The binder covers a largely helical surface of an ATP:cob(I)alamin adenosyltransferase from Candidatus Woesearchaeota, together with a loop near the enzyme's N-terminus. It is a 67-residue minibinder that meets this surface mainly through its second and third helices.

Target sequence: MAAPPSSSRPSIATKTGDDGTTALIGGKRVPKHDILLEAYGTVDELNAAIGLALADAKQQSVIMPLRHVQNDLFIIGALLASAGAPEKVLASLPALTSIHLQRMEDALASIESTLPQQTSFILPRGNRAAASLHLARTICRRAERRVCALQPDTIHTQPLVIQYLNRLSDLLFLCARLESGEDEPVTYG

Starting binder sequence: MDFLKITLSDLRAMTNSEFRAASDELAQVLEEVEDSDVFKRLVLKIPYFASALYERVQNGEISANDN

A model of the two together, with the target as the first chain:
């Protein structure tokens, strides 16, 4: 006769996967769970860094697109957090689609049309909002690398997520330029 | 536990044992709930658990690969 099951049944992969796989919440095992969790944490960190930048941002052409980006990053975070979950859960997740990417492309084009042509490398400083946006840009590049390190098809729409993060780093750069009001080029001594 | 009202602060305040139990319970509730609107709202709580797990792993309290 089997004893009643313990209330500590695994949902965050409480059973050891000897092959180095696990799931974040009660589901199918995924390879390299530490890499997956790091990707999630970096996207979460990115969203927080954008929030910090928004606290000081003044340009509506920066503020509005970045609020949309924060929602899109929540979608990406939900995909990462649910990797390996049962299909019922995966099917109900919000989706990242080409519409999300196109909205960001439109914001990029709009901001770029208002800025002088860049002819040199730019120091990542300026006012507080610009500095925070440059920090967010570097975190965004790390988030992209973390998602790229996942095995293919770990999350739904993984190539689109990578493309989104790639373009977002460009958006953050242009937003930082707009908030600073002037470029500060690198000086080579 | 009312997962629709649970916050990240609630999850952070739990002991590791309580957090593991809450995670198991959420997984169970997700298998059982039939109302599609409730289900979707519960699914959006998964990131809160992922954040709390990430923090515990970064603090050395739980292993990322711990079942």
């Amino acid at each position: 006769m089997a004893a009643p099951p313990s209330s500590s049944r695994p949902s965050i992969a409480t059973k050891t996967g000897d092959d180095g796989t696990t799931a974040l919440i009660g589901g199918k095992r995924v390879p390299k769970h530490d890499i997956l969790l790091e990707a999630y944490g970096t996207v979460d960190e990115l969203n927080a860094a954008i929030g910090l930048a928004l606290a000081d941002a003044k340009q509506q052409s920066v503020i509005m697109p970045l609020r949309h980006v924060q929602n899109d990053l929540f979608i990406i975070g939900a995909l990462l957090a649910s990797a390996g979950a049962p299909e019922k859960v995966l099917a109900s997740l919000p989706a990242l689609t080409s519409i999300h990417l196109q909205r960001m492309e439109d914001a990029l084009a709009s901001i770029e049309s208002t800025l002088p042509q860049q002819t040199s490398f730019i120091l990542p400083r300026g006012n507080r909002a610009a500095a925070s946006l440059h920090l967010a840009r570097t975190i965004c590049r790390r988030a992209e690398r973390r998602v790229c390190a996942l095995q293919p098809d770990t999350i739904h729409t993984q190539p689109l997520v990578i493309q989104y993060l790639n373009r977002l780093s460009d958006l953050l750069f242009l937003c930082a330029r707009l908030e600073s009001g002037e470029d500060e080029p690198v000086t080579y001594g | 536990m009312d997962f629709l009202k649970i916050t990240l602060s609630d999850l952070r305040a739990m002991t590791n044992s309580e957090f593991r139990a809450a995670s198991d319970e959420l997984a169970q509730v997700l298998e059982e709930v039939e109302d599609s609107d409730v289900f979707k709202r519960l699914v959006l709580k998964i990131p809160y658990f992922a954040s709390a797990l990430y923090e515990r792993v970064q603090n050395g309290e739980i292993s990322a690969n711990d079942n």

Every structure here is predicted, and every verdict on binding is computed from the modelled interface rather than measured. Each variant makes two edits to the incumbent, the best binder so far, and is compared with it.

## Variant 1: Leu30→Tyr, Lys40→Leu

The backbone of Leu30, in helix 2, hydrogen-bonds to target Lys88, while Lys40, in helix 3, has no consistent partner. Computed binding goes down sharply. The variant cannot be placed reliably on the target, so no contacts explain the loss.

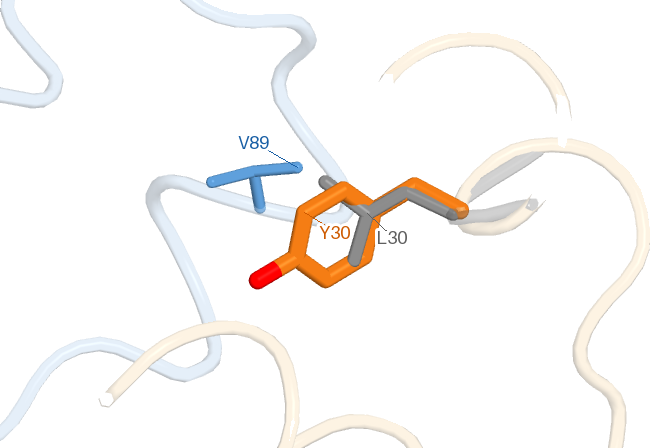
Leu30→Tyr by target Val89, overlaid on the incumbent's pose, with the old side chain gray, the new one orange and target residues blue. The close-ups each come from a single predicted structure, whose polar contacts are dashed; the text follows the consensus of the predictions, so the two can differ.

## Variant 2: Asp24→Met, Ser51→Leu

Asp24, in helix 2, hydrogen-bonds to target Ser11, and Ser51, in helix 3, to target Tyr40. The edits are predicted to diminish binding. Met24 finds no lasting partner, and Leu51 merely rests against target Tyr40. Losing hydrogen bonds at both sites is the likely cost.

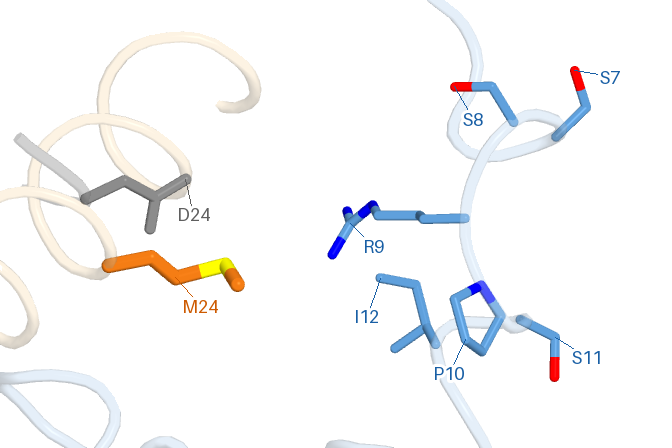
Asp24→Met beside target residues Ser7 to Ile12.

## Variant 3: Leu30→Val, Pro47→Glu

Leu30 bonds through its backbone to target Lys88. Pro47, in helix 3, lies against target Ala78 and makes a backbone hydrogen bond to target Tyr40. Computed binding goes far down, and no trustworthy pose emerges. A charge may suit Pro47's nonpolar surroundings poorly, though Val30 could also contribute.

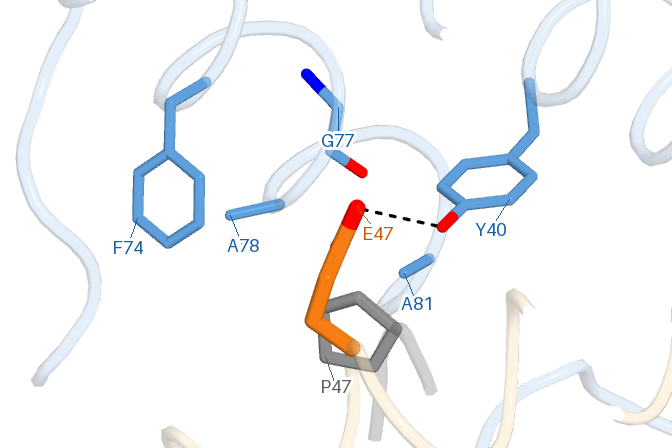
Pro47→Glu among target Tyr40, Phe74 and Ala78.

## Variant 4: Ile46→Trp, Leu53→Val

In helix 3, Ile46 sits against target Ile25 and Ala81, and Leu53 against target Ile12, Leu24 and Leu37. This pair is predicted to diminish binding. Trp46 reaches target Ser82, Ala85, Pro86 and Val89, but Val53 only grazes the surface. The binder shifts, and Pro47 and Ala50 lose contacts with target Tyr40, suggesting that the redistributed bulk unseats the helix.

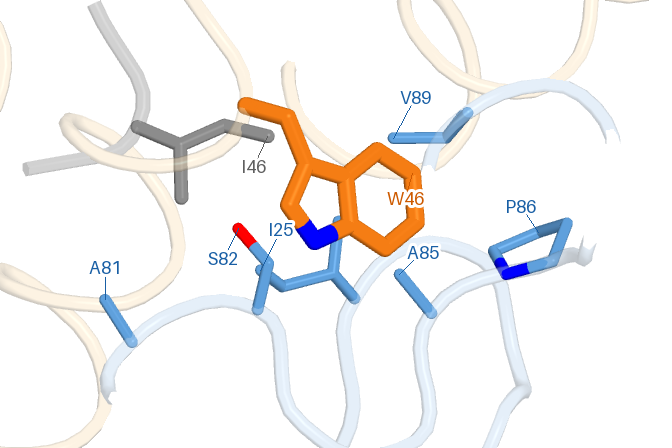
Ile46→Trp with target Ile25, Ala81, Pro86 and Val89.

## Variant 5: Glu31→Gln, Lys40→His

Glu31, in helix 2, brushes target Lys88, and Lys40 has no regular contact. Computed binding goes down. The pose moves, leaving Gln31 marginally touching target Pro86 and Lys88, and His40 target Ser92. These faint contacts do not explain the decline.

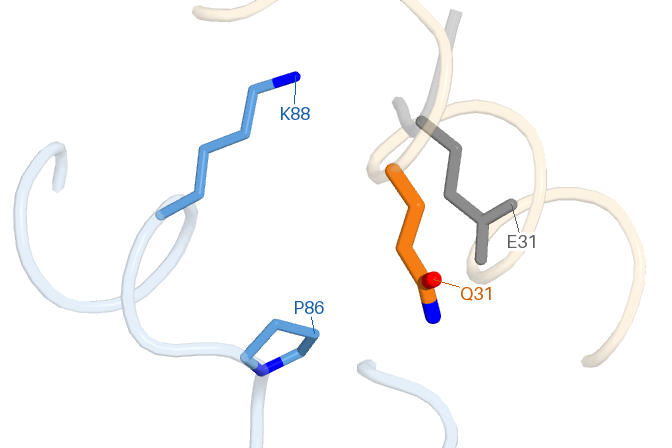
Glu31→Gln near target Pro86 and Lys88.

## Variant 6: Glu31→Tyr, Leu53→Lys

Glu31 lies at the fringe by target Lys88, whereas Leu53 nestles among target Ile12, Leu24 and Leu37. The edits are predicted to diminish binding greatly, and the binder's placement becomes uncertain. Burying a lysine in that hydrophobic patch is a plausible cause, although it is not tested alone.

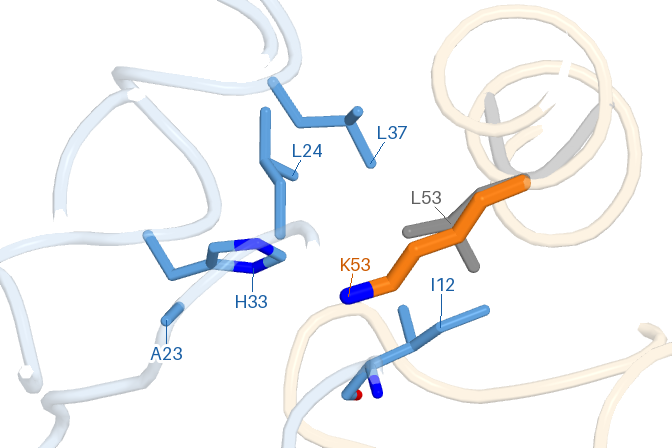
Leu53→Lys among target Ile12, Leu24 and Leu37, overlaid on the incumbent's pose.

## Variant 7: Phe19→His, Phe39→Lys

Phe19, in helix 2, touches target Ile12, and Phe39, in helix 3, covers target Lys88, Val89 and Ser92. Computed binding goes down. His19 loses its contact and Lys39 keeps only target Ser92. In the altered pose, Tyr54 gains a hydrogen bond to target Glu38, but Leu30 loses its bond to target Lys88. Reduced hydrophobic contact probably outweighs the gains.

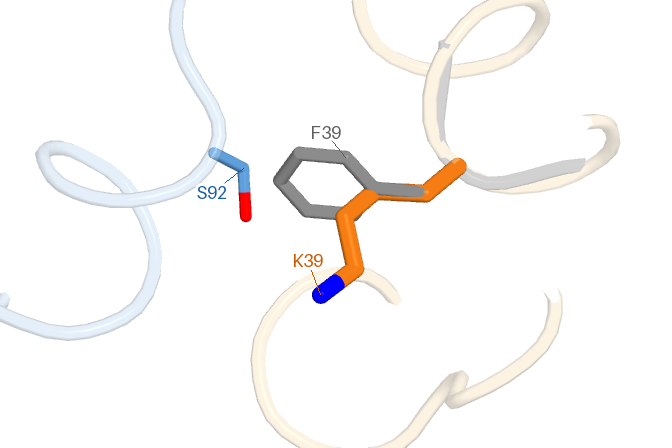
Phe39→Lys by target Ser92, with the incumbent overlaid on the new pose.

## Variant 8: Pro47→Tyr, Ala50→Gln

These small residues, a helical turn apart, both meet target Tyr40; Pro47 also touches target Ala78, and Ala50 target Ala81. Computed binding goes down steeply, with no dependable pose. There may be too little room for larger side chains where the helices approach so closely.

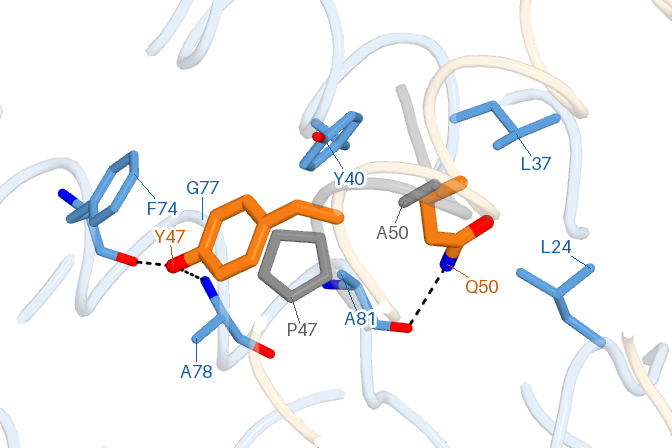
Pro47→Tyr and Ala50→Gln facing target Tyr40, Ala78 and Ala81.

## Variant 9: Phe49→Pro, Asn67→Leu

Phe49, midway along helix 3, grazes target Ile25, and the C-terminal Asn67 grazes target Ala13. The pair is predicted to diminish binding severely. No arrangement is modelled with confidence. Proline lacks the amide hydrogen needed within a helix, so it may distort helix 3.

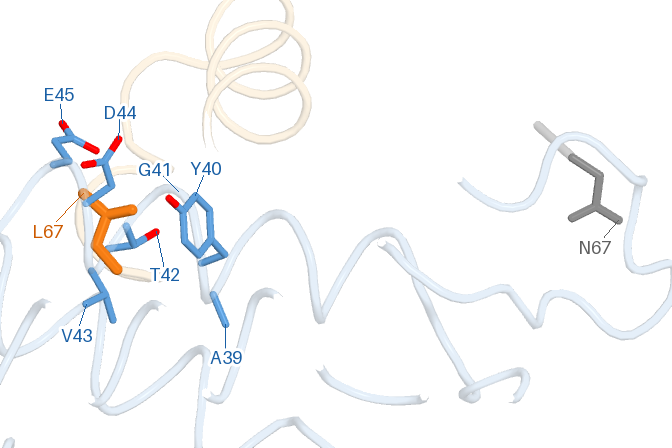
Asn67→Leu with target residues Ala39 to Glu45, overlaid on the incumbent's pose.

## Variant 10: Lys40→Leu, Asn67→His

Lys40 has no stable target partner, and Asn67 only skims target Ala13. Computed binding goes down by a wide margin, and the pose is again unresolved. The sparse original contacts offer no explanation.

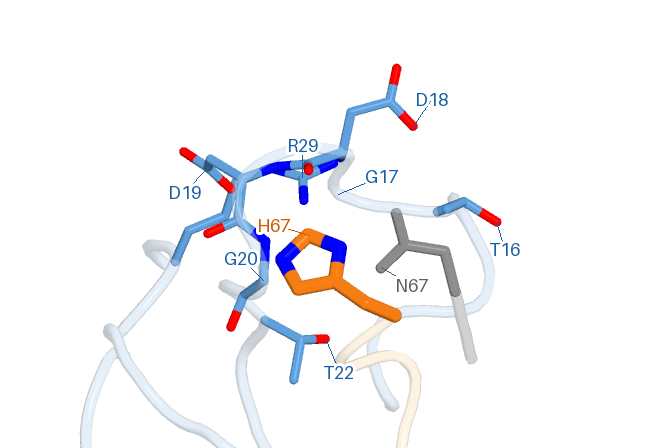
Asn67→His near target Asp18, Asp19 and Arg29, overlaid on the incumbent's pose.

## Variant 11: Pro47→Lys, Asn65→Gln

Pro47 meets target Tyr40 and Ala78, while Asn65, in the tail, lightly touches target Gly20, Thr22, His33 and Asp34. These edits are predicted to diminish binding substantially. Gln65 drifts out of contact, yet Lys47 keeps the original partners, adds a hydrogen bond to target Tyr40 and reaches target Phe74. The extra contacts may not repay the burial of a charge.

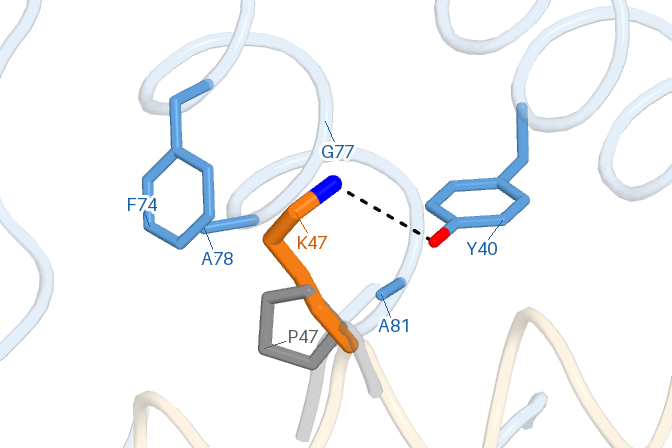
Pro47→Lys among target Tyr40, Phe74 and Ala78.

## Variant 12: Phe39→Leu, Asn67→Glu

Phe39 rests on target Lys88, Val89 and Ser92, and Asn67 just reaches target Ala13. Computed binding goes up sharply, and this variant becomes the incumbent. Leu39 retains target Lys88 and Ser92, Glu67 has no fixed partner, and a shift brings Val43 against target Ser92. The smaller leucine may let helix 3 seat better, but the two edits' contributions cannot be separated.

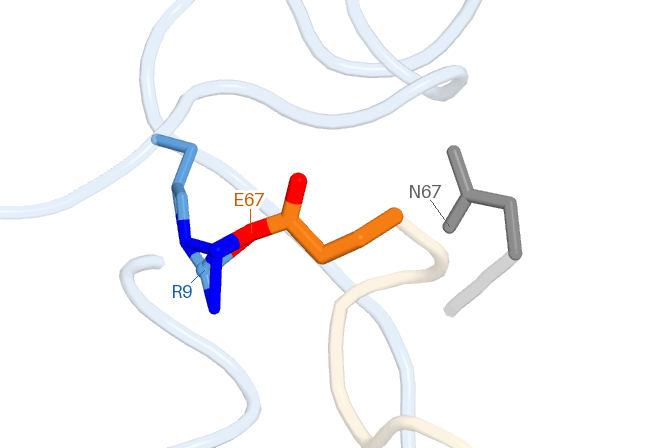
Asn67→Glu near target Arg9, with the previous incumbent overlaid on the new pose.

## Variant 13: Glu32→Lys, Pro47→Glu

Glu32, ending helix 2, brushes target Lys88, and Pro47 now contacts target Tyr40, Phe74 and Ala78. The changes are predicted to diminish binding markedly. Lys32 remains peripheral, while Glu47 lies against target Tyr40, Phe74 and Gly77. The binder moves, Val43 and Ile46 lose contacts, and Ser51's hydrogen bond to target Tyr40 breaks, as though glutamate were prying the helices apart.

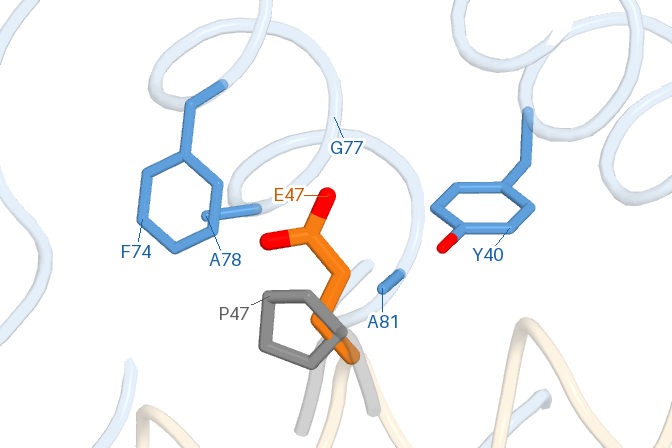
Pro47→Glu beside target Tyr40, Phe74 and Gly77.

## Variant 14: Pro47→Lys, Tyr54→Gln

Pro47 sits by target Tyr40, Phe74 and Ala78, and Tyr54, further along helix 3, spans target Leu37, Glu38 and Gly41. Computed binding goes far down. Lys47 preserves proline's contacts, but Gln54 keeps only target Leu37, and a shift takes Val43 off target Val89 and Ser92. Both the added charge and the missing aromatic ring could be responsible.

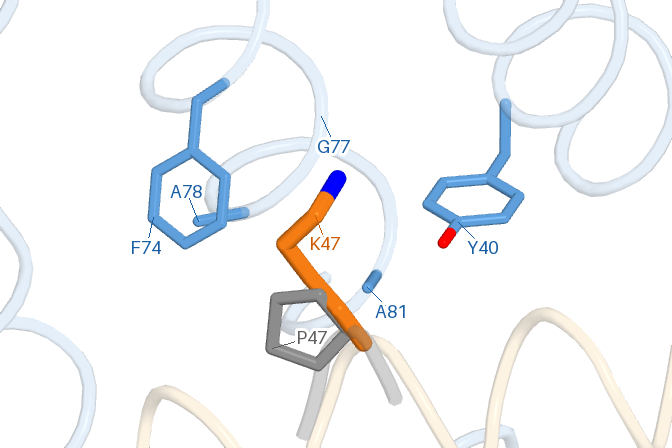
Pro47→Lys against target Tyr40, Phe74 and Ala78.

## Variant 15: Leu39→Lys, Leu44→Val

Early in helix 3, Leu39 touches target Lys88 and Ser92, and Leu44 touches target Phe74. The pair is predicted to diminish binding heavily, and yields no credible pose. Lys39 may be repelled by target Lys88, while the shorter valine may fall short of the ring of target Phe74.

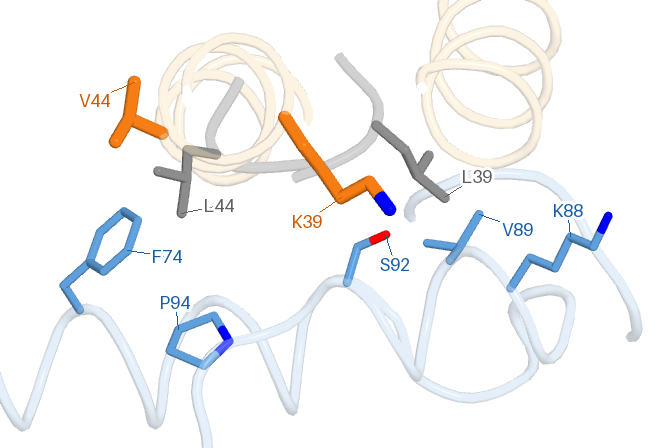
Leu39→Lys and Leu44→Val with target Phe74, Lys88 and Ser92.

## Variant 16: Leu30→Phe, Lys40→Leu

Leu30 bonds to target Lys88 and now leans on target Val89, while Lys40 skims target Ser92. Computed binding goes down. Both replacements keep these contacts, although Val43 loses target Ser92, so the cause is unclear. Every variant replacing Lys40 fares worse, which hints at a role such as stabilizing the binder itself.

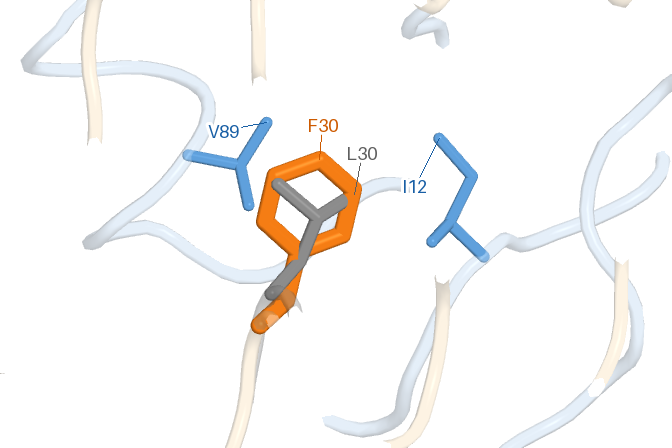
Leu30→Phe near target Ile12 and Val89, with the incumbent overlaid on the new pose.

## Variant 17: Glu31→Val, Gln58→Arg

Glu31 now touches target Pro86 and bonds through its backbone to target Lys88; Gln58, late in helix 3, grazes target Glu38. The edits are predicted to boost binding, and both are carried forward. Val31 keeps the backbone bond and meets target Asp19, while Arg58 forms a salt bridge with target Glu45. Asp24 and Ala27 gain contacts with target Gly27 and Gly20, respectively. The new charge pair and the removal of a negative charge near target Asp19 may both help.

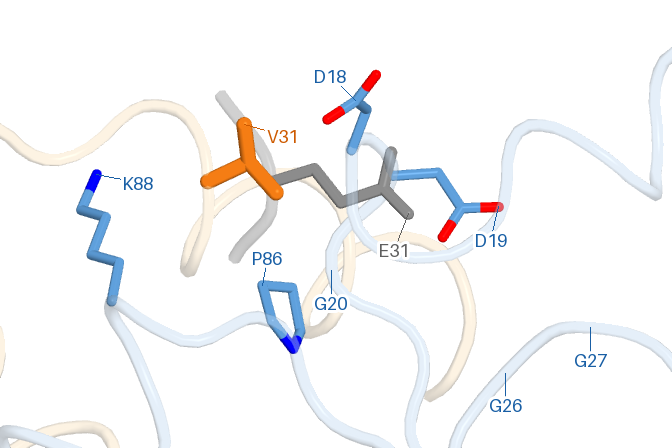
Glu31→Val among target Asp19, Pro86 and Lys88.

## Variant 18: Leu39→Tyr, Leu44→Met

Leu39 lies against target Lys88 and Ser92, and Leu44 against target Phe74 and Pro94. Computed binding goes down drastically, and the binder has no well-defined position. Tyrosine may crowd a site that accommodates leucine, though the more flexible methionine could share the blame.

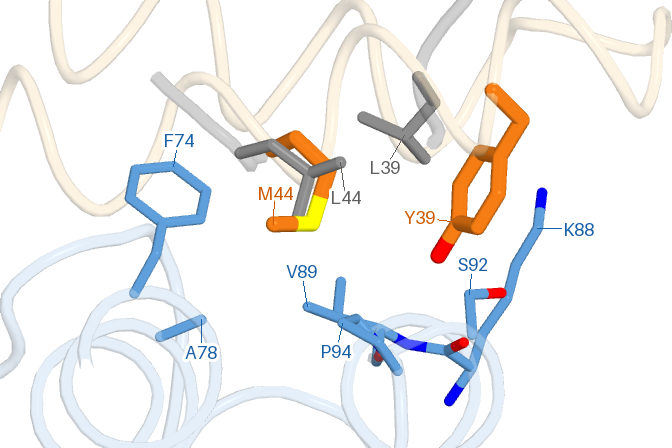
Leu39→Tyr and Leu44→Met with target Phe74, Lys88, Ser92 and Pro94.

## What the predictions favor

The best design is variant 17, which carries Glu31→Val, Phe39→Leu, Gln58→Arg and Asn67→Glu. Its interface is modelled with confidence, and its computed binding is far above that of the start.

Final binder sequence: MDFLKITLSDLRAMTNSEFRAASDELAQVLVEVEDSDVLKRLVLKIPYFASALYERVRNGEISANDE

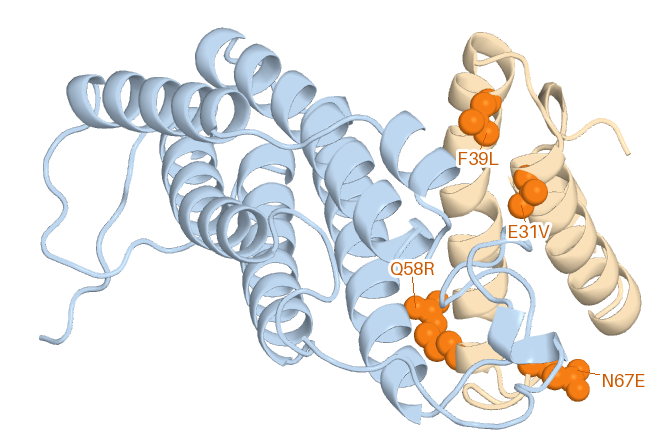
The final complex, with the target pale blue, the binder pale orange and side chains that differ from the start as orange spheres.

The predictions favor an interface carried by a mostly nonpolar face of helix 3. Binder Leu39, Val43 and Leu44 supply aliphatic side chains to the patch formed by target Phe74 and Lys88 to Pro94. Ile46 fits against target Ile25 and Ala81, and the compact Pro47 and Ala50 lie close to target Tyr40. Leu53, Tyr54 and Val57 provide hydrophobic cover around target Leu37.

Polar contacts border this core. Binder Ser51 offers a hydroxyl to target Tyr40 and Asp44, Arg58 a positive charge to target Glu45, and Asp24 a hydrogen bond to the backbone of target Gly27. The backbones of binder residues 30, 31 and 33 hold target Lys88, and the tail bonds to target Arg29.

Because the edits come in pairs, warnings about single positions remain inferences. The predictions argue against charge or bulk at binder positions 47 and 50, lysine or tyrosine at 39, a shorter or charged residue at 53, proline at 49, and replacing Leu30, Lys40 or Leu44. They favor keeping helix 3 closely seated over adding contacts with larger side chains.